Mutations in a nanobody modelled against a barstar domain protein

The target was a barstar (barnase inhibitor) domain-containing protein from the Terrabacteria group, possibly a single domain of a longer chain. The binder was a 114-residue nanobody.

Target sequence: MTIENDDQAGPQAGGPVGPGIVLLDPASASDPSEVVRVWRNAGWRIFHMAGGADLDAVLTGFGNTLSFPSWYGHNLDALRDCLADVEGDTAVLWTGWQPFQRGNPQDWGRLVDVIGQRLDEDDLDGFAFLLG

Starting nanobody: QVQLVESGGGLVQAEGSLRLSCLVSGDVFDILLMGWYRQAPGKQREFVARITSDGFTNYADSVRGRFTISKDNSKKTLYLQMGSLQPEDTAVYYCRLSSFGDYWGQGTQVTVSS

Modelled complex:
């Protein structure tokens, strides 16, 4: 997938396929199976994570969803380290994220920053974080 | 197409201040994250500051307390207020936007003389 292929602004079903942090429109967010199908057809490893009302629940979700190793401590530094080791173009679809953001705005910012740092790594495989 | 245009760089004495601006133009929909990065000669590009759509900010330890990131959504402009500048802050500063894609500006030079 190239940056010109749907890296433009505007809602699309399932959003443009490519690395980044993507807000899904309500129709796409209500049909996570279709989002997964579209992304897999484009060659991405895509995983669905649902819910998580606090940081520990979200960190647990990442570890389970991406099969992090047993040494994964449930903290943001450990998440950063484990995301750097993920191989292959990988996407995480997070549905039910808004209650987390509303209840944990500082942790939301810290989490988004960790994802941003993973995106900063030019020599790693692509990573996408889809918010449904 | 989305374009980011930085301005406000220049030459400043140590302990001085500068304000960088980044104008976002084009069809940008639902900006999630904006940030500033910098690259000094011979070094890898490094994170400086990020701001989320809801206003949460984070900073690299090296600039915390000295730099302030902010945005004006109506003007589609990101700012970096830099205070207490030191020679090690000398770098090209880049604006970055994460939304439906990953966009970078062309950079603005900041030079801090001792």
């Amino acid at each position: 997938m190239t940056i010109e292929n749907d890296d433009q602004a505007g809602p699309q079903a399932g959003g443009p396929v490519g690395p980044g942090i993507v807000l899904l429109d309500p129709a796409s967010a209500s049909d996570p199976s279709e989002v997964v199908r579209v992304w897999r057809n484009a060659g991405w490893r895509i995983f669905h994570m649902a819910g998580g009302a606090d940081l520990d629940a979200v960190l647990t979700g990442f570890g389970n969803t991406l099969s992090f190793p047993s040494w994964y401590g449930h903290n943001l530094d450990a998440l950063r380290d484990c995301l750097a080791d993920v191989e292959g173009d990988t996407a995480v679809l997070w549905t039910g994220w808004q209650p987390f953001q509303r209840g944990n705005p500082q942790d939301w910012g810290r989490l988004v920053d960790v994802i941003g740092q993973r995106l900063d790594e030019d020599d790693l495989d692509g990573f996408a974080f889809l918010l449904g | 197409q989305v374009q980011l245009v930085e301005s406000g760089g220049g030459l400043v004495q140590a302990e001085g201040s500068l304000r960088l601006s980044c104008l976002v133009s084009g069809d940008v929909f639902d900006i999630l994250l904006m940030g500033w990065y910098r690259q000094a000669p011979g070094k890898q590009r490094e994170f400086v500051a990020r701001i989320t759509s809801d206003g949460f900010t984070n900073y690299a330890d090296s600039v915390r307390g000295r730099f302030t990131i902010s945005k004006d959504n109506s003007k589609k402009t990101l700012y970096l207020q830099m205070g207490s500048l030191q020679p090690e802050d000398t770098a090209v500063y880049y604006c970055r936007l994460s939304s439906f894609g990953d966009y970078w500006g062309q950079g603005t030079q900041v030079t801090v003389s001792s």

The site comprised a helical face from target Pro105 to Asp120, strand residues Gly20 to Leu23 and Leu131, and nearby loops. Numbering runs sequentially along each chain and follows no antibody scheme. All structures and binding changes were computed predictions of each variant's interface, not measurements. Each variant was made from and compared with the parent, the best design up to that point.

(1) p.Leu32Tyr replaced a CDR1 leucine that lay against target Ile21, Val22 and Leu23. The variant was expected to be a weaker binder. It had no reliable pose, but tyrosine may have been too bulky or polar for this hydrophobic strand.

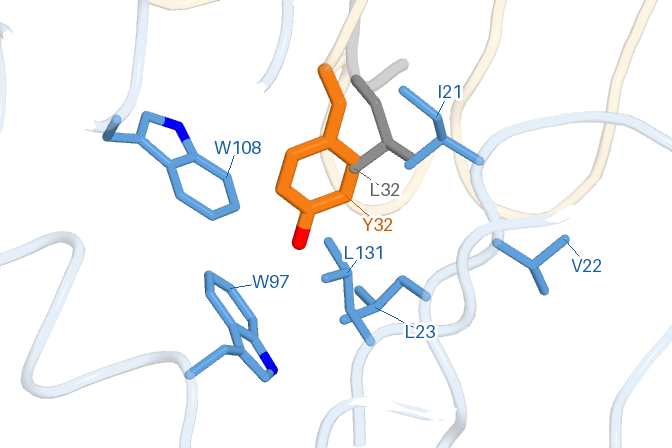
Binder p.Leu32Tyr near target Ile21, Val22 and Leu23, with the old side chain gray, the new one orange and target residues blue. Dashes in these pictures mark polar contacts in a single prediction; a bond that most other predictions lack is treated as absent in the text.

(2) p.Leu32Arg + p.Gly101Pro altered the same leucine and a CDR3 glycine that grazed target Asp7. Together they were expected to hurt, and the complex could not be placed with confidence. Either a charge against the hydrophobic strand or a stiffened CDR3 could have been responsible.

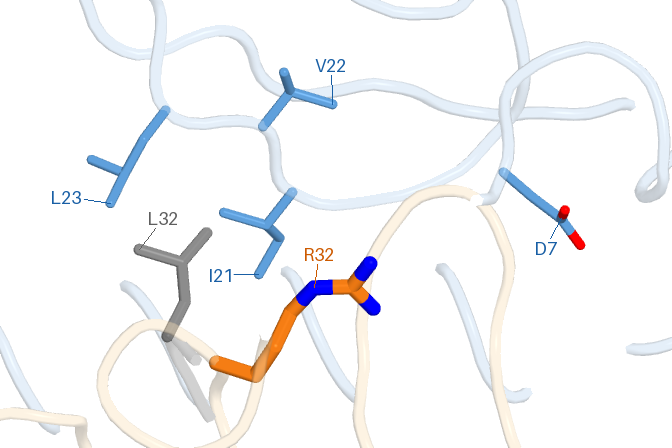
Binder p.Leu32Arg near target Ile21, Val22 and Leu23, with the variant overlaid on the parent's pose.

(3) p.Phe56Tyr added a hydroxyl to a CDR2 ring resting on target Gly109 and Arg110. By the model, this variant was more likely to bind, and it became the parent. Tyr56 kept those contacts and also reached target Asp113, suggesting that a polar tip suited the charged surroundings.

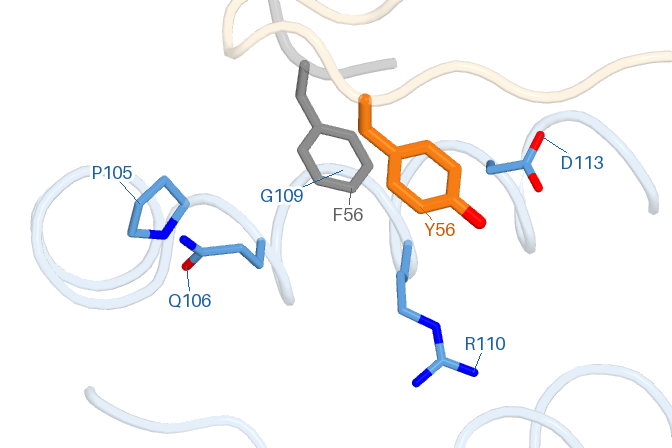
Binder p.Phe56Tyr beside target Gly109, Arg110 and Asp113.

(4) p.Tyr56His put a smaller ring in place of the tyrosine covering target Gly109, Arg110 and Asp113. A much weaker binder was expected. No dependable pose emerged; histidine perhaps covered too little of the helix, where glycine leaves room for a broad ring.

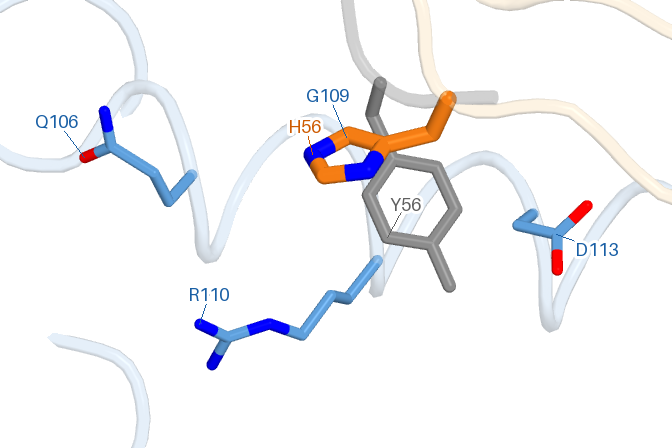
Binder p.Tyr56His beside target Gly109, Arg110 and Asp113.

(5) p.Ser99Asn changed a CDR3 serine whose backbone was hydrogen-bonded to that of target Leu23. The mutation was expected to hurt. The pose was uncertain, and since that bond did not use the side chain, the contacts offered no clear explanation.

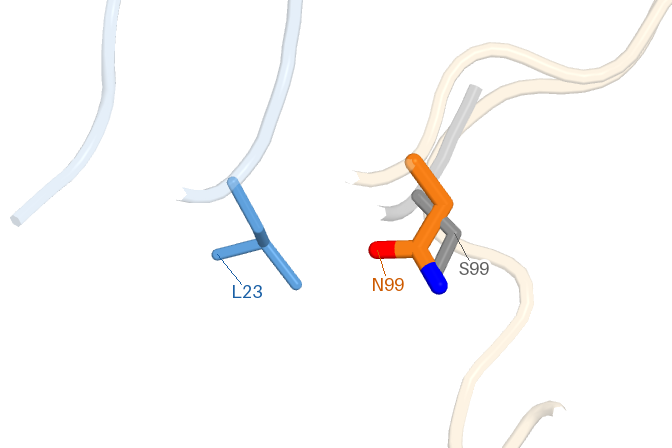
Binder p.Ser99Asn near target Leu23, with the variant overlaid on the parent's pose.

(6) p.Leu33Arg + p.Thr52Val replaced a CDR1 leucine touching target Val112 and a CDR2 threonine touching Gly109 and Val112. The model made this variant far less likely to bind and gave it no trustworthy pose. Arginine against a hydrophobic valine was a plausible cause, although this variant could not separate the mutations.

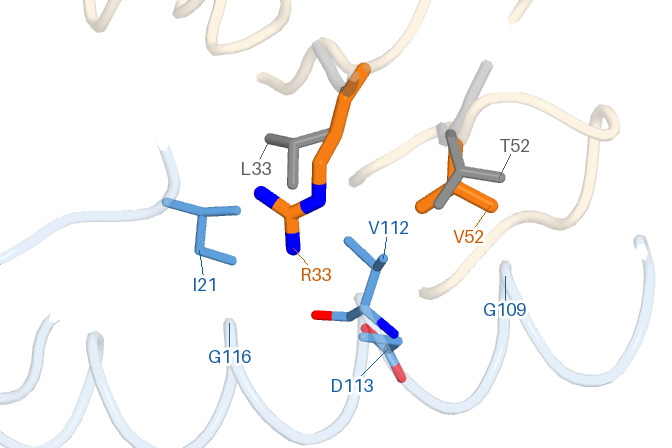
Binder p.Leu33Arg + p.Thr52Val near target Ile21, Gly109 and Val112, overlaid on the parent's pose.

(7) p.Phe100Asn removed a CDR3 ring that lay along target Leu23, Leu24 and Asp25 in the parent. The result was expected to be a stronger binder and was carried forward. Asn100 only brushed target Val22 and Leu23, while binder Ser98 gained packing against Ile21. Losing the ring may have let the loop settle differently along the strand.

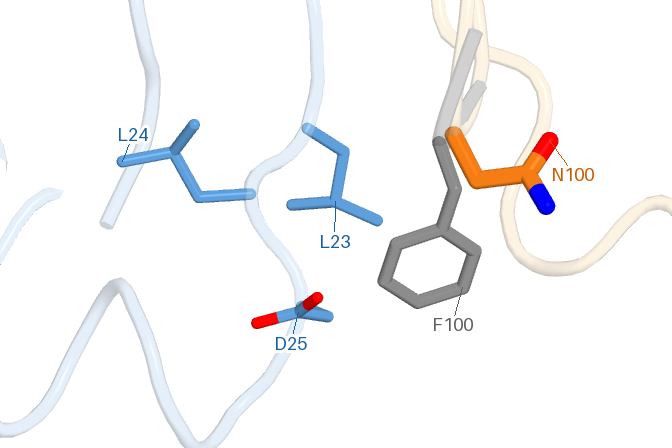
Binder p.Phe100Asn beside target Leu23, Leu24 and Asp25.

(8) p.Thr52Val + p.Ser98Phe changed the threonine on target Gly109 and Val112, and a CDR3 serine that touched Ile21 and hydrogen-bonded to its backbone. The pair was expected to help, and both mutations were kept. Val52 retained the threonine's contacts, and Phe98 met target Leu119. The pose shifted: binder Arg50 reached Gln117, binder Arg96 formed a salt bridge with Asp120, and binder Ser53 lost its hydrogen bond to Trp108. Either new hydrophobic side chain might have driven the gain.

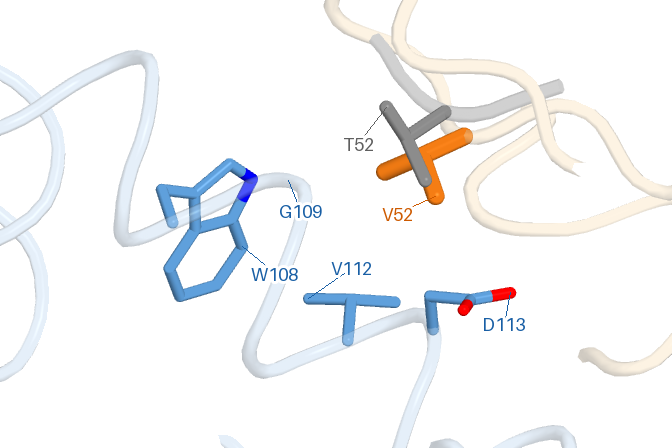
Binder p.Thr52Val beside target Trp108, Gly109 and Val112.

(9) p.Tyr56Ser kept a hydroxyl but removed the ring lying on target Gly109, Arg110 and Asp113. This was expected to hurt severely. Ser56 made only marginal contact with Gly109, implying that a hydroxyl was no substitute for the ring's breadth and reach.

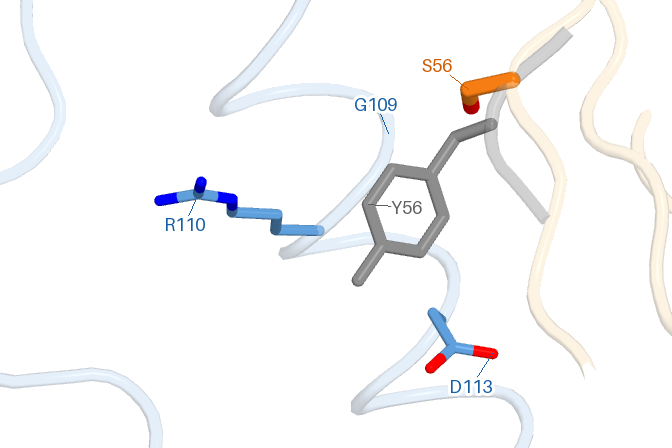
Binder p.Tyr56Ser beside target Gly109, Arg110 and Asp113.

(10) p.Leu33Phe enlarged a side chain that now touched target Ile21 and Val112. Binding became less likely, by the model. Phe33 additionally reached target Gly116, and binder Asn100 gained a backbone hydrogen bond with Ile21, but binder Arg50 lost Gln117. Despite its extra contact, the ring may have crowded a space better fitted by leucine.

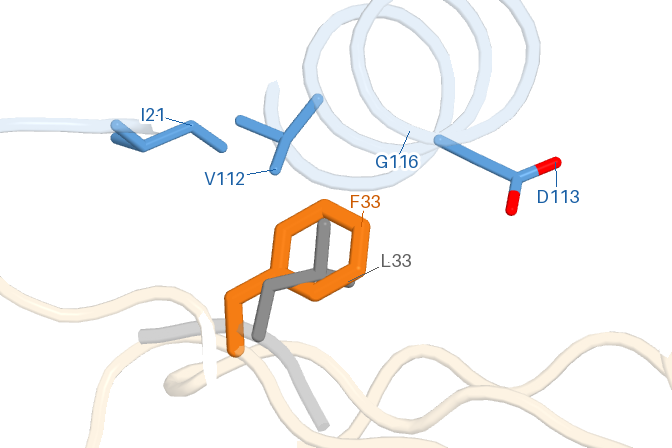
Binder p.Leu33Phe beside target Ile21, Val112 and Gly116.

(11) p.Phe29Ile changed a CDR1 residue with no consistent target contact. It was expected to make little difference, and the parent was retained. Ile29 grazed target Leu23 and binder Arg50 lost Gln117, so that arginine contact was probably not decisive alone.

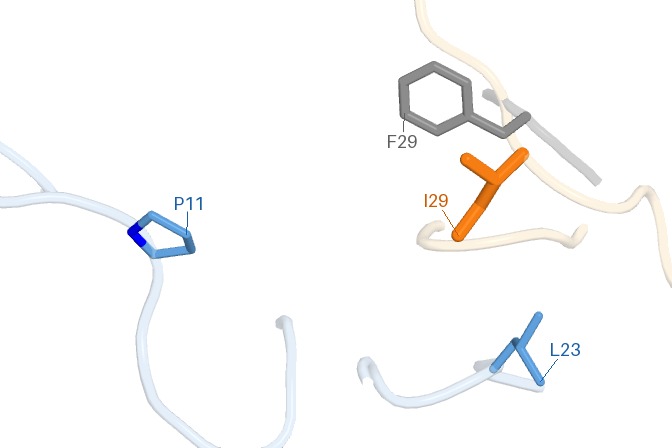
Binder p.Phe29Ile near target Pro11 and Leu23.

(12) p.Phe98Ser restored the original serine in place of the ring on target Leu119. The variant was about as likely to bind as the parent, by the model, so Phe98 stayed. Ser98 lightly touched target Ile21, and binder Arg50 gained a hydrogen bond to the Gly116 backbone. The ring thus seemed dispensable, pointing to Val52 as the main source of the gain in variant 8, perhaps because it matched the nonpolar Val112 better than threonine did.

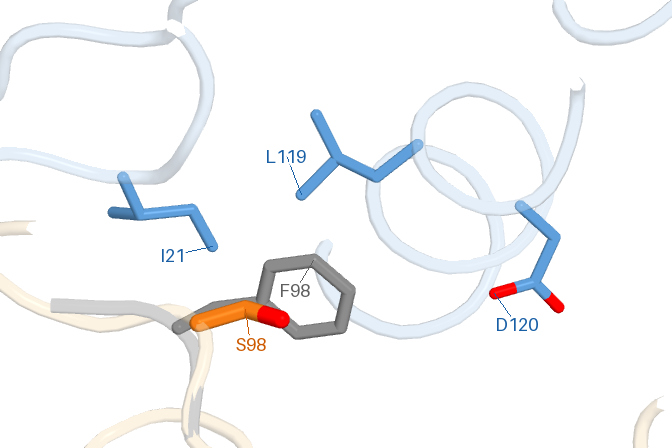
Binder p.Phe98Ser near target Ile21, Leu119 and Asp120.

(13) p.Tyr56His was repeated on the current parent, where the tyrosine still covered target Gly109, Arg110 and Asp113. The variant was expected to be a weaker binder. His56 retained only Gly109, and binder Asp54 lost contact with Trp108. As with serine, shorter reach across the helix was the likely reason.

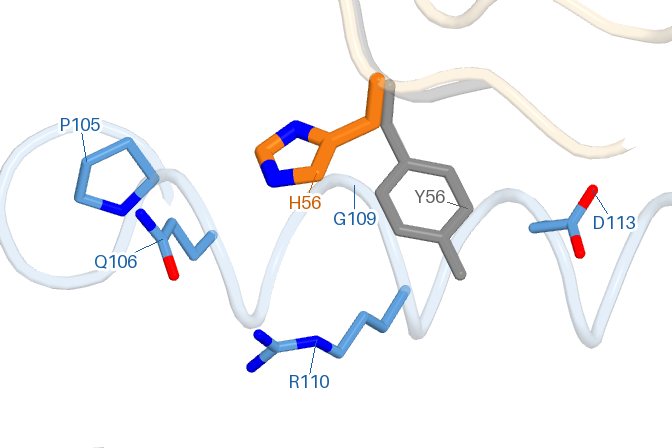
Binder p.Tyr56His beside target Gly109, Arg110 and Asp113.

(14) p.Val52Leu lengthened the side chain seated on target Gly109 and Val112. The model made binding much less likely. Leu52 merely skimmed target Trp108 and Val112, and the pose moved, separating binder Asp30 from Leu23, Arg50 from Gln117 and Asp54 from Trp108. A spot that accepted threonine and valine was apparently too tight for leucine.

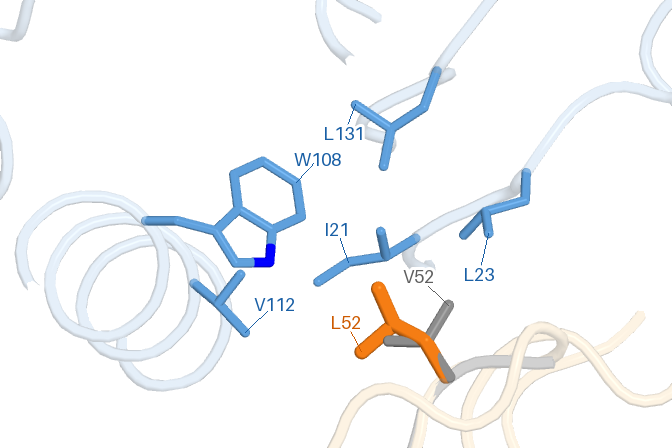
Binder p.Val52Leu near target Trp108 and Val112, with the parent overlaid on the new pose.

(15) p.Asp54Asn neutralized a CDR2 aspartate lying against target Trp108. This was expected to help, and the variant became the parent. Asn54 stayed on Trp108 and added a hydrogen bond to the backbone of target Pro105. The likely reason was that an amide can donate to a backbone carbonyl, which a charged carboxylate cannot.

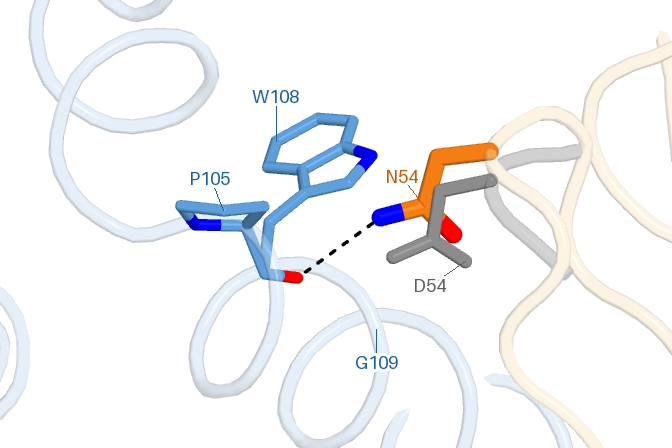
Binder p.Asp54Asn beside target Pro105 and Trp108.

(16) p.Val28Thr + p.Asp102Asn changed a CDR1 valine with no stable contact and a CDR3 aspartate that brushed target Pro19. Expected binding was essentially unchanged, and neither mutation was kept. Neither new residue engaged the target consistently. Binder Arg45 lost its salt bridge with target Asp122, suggesting that this pairing contributed little.

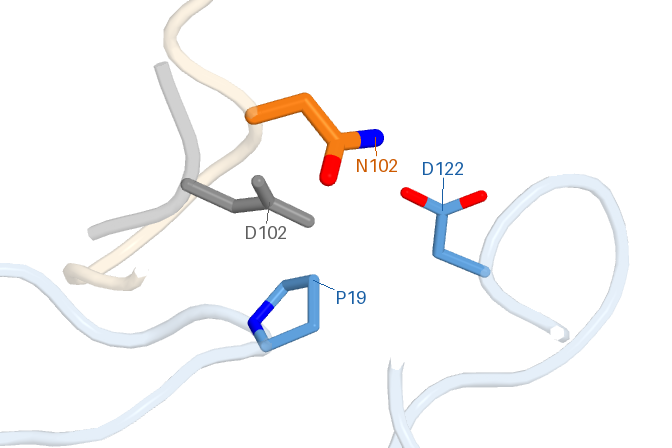
Binder p.Asp102Asn near target Pro19 and Asp122.

(17) p.Tyr103Phe removed the hydroxyl from a CDR3 residue that made no lasting target contact in the parent. It was expected neither to help nor to hurt, and was not adopted. Phe103 likewise stayed clear of the target, which probably explained the indifference.

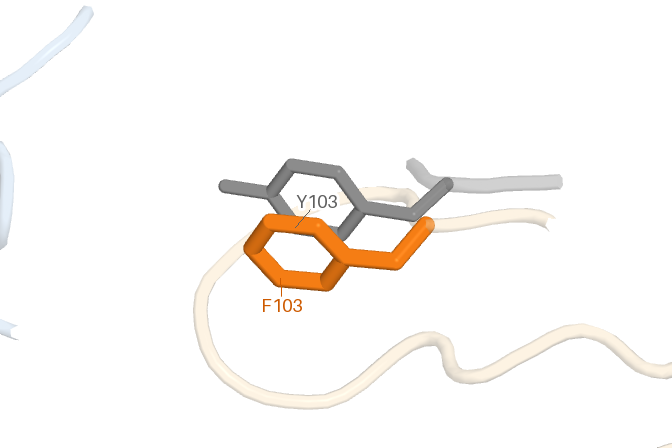
Binder p.Tyr103Phe, with no target residue close enough to be drawn.

(18) p.Asn54Tyr replaced the amide that bonded to the target Pro105 backbone and rested on Trp108. A weaker binder was expected, so Asn54 remained. Tyr54 instead touched and hydrogen-bonded to target Gln101, while binder Ser53 regained its bond to Trp108. The ring was presumably too large for asparagine's place, and the new bonds did not compensate.

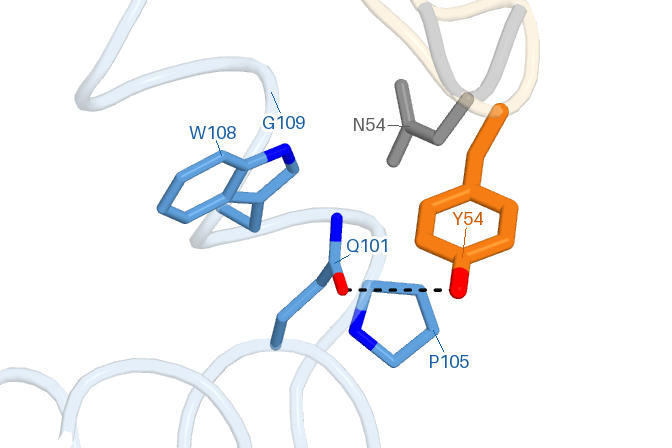
Binder p.Asn54Tyr near target Gln101, Pro105 and Trp108.

The best design was variant 15, carrying p.Thr52Val + p.Asp54Asn + p.Phe56Tyr + p.Ser98Phe + p.Phe100Asn. Its interface was confidently predicted, and it was expected to be a much stronger binder than the starting nanobody.

Final nanobody: QVQLVESGGGLVQAEGSLRLSCLVSGDVFDILLMGWYRQAPGKQREFVARIVSNGYTNYADSVRGRFTISKDNSKKTLYLQMGSLQPEDTAVYYCRLFSNGDYWGQGTQVTVSS

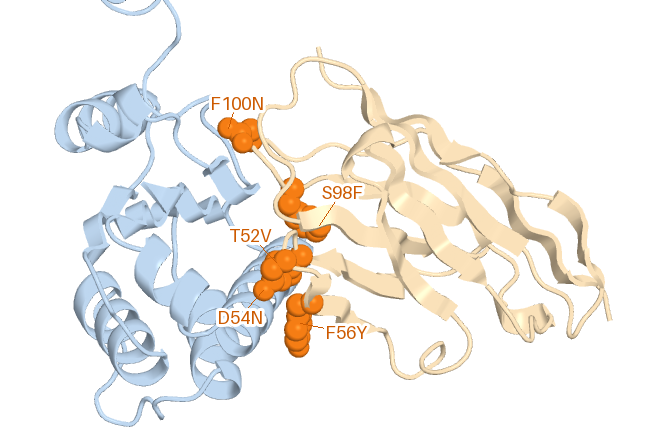
The final complex, with the target pale blue, the binder pale orange and side chains differing from the start as orange spheres.

On the target helix, the predictions favored a closely fitted CDR2: a compact, nonpolar valine at binder position 52 against Gly109 and Val112, a neutral hydrogen-bond donor at 54 for the Pro105 backbone, and tyrosine at 56 across Gly109, Arg110 and Asp113. Unmutated binder residues complemented the acidic part of this face. Arg50 formed salt bridges with Asp113 and Asp120, Arg96 paired with Asp120, and Asn58 and Tyr37 hydrogen-bonded to Asp113 and Asp120, respectively.

Along the strands, the predictions favored keeping binder Leu32, finally against target Leu131, and Leu33, against Ile21 and Val112. They preferred asparagine to phenylalanine at binder position 100, where the final backbone bonded to that of Ile21. Positions 29, 98 and 103, and the pair 28 and 102, tolerated the mutations tried. By the model, the changes to avoid were aromatic residues at 32, 33 or 54, leucine at 52, smaller side chains at 56 and asparagine at 99. Arginine at 32 or 33 also appeared unfavorable, though each was tested only alongside another mutation.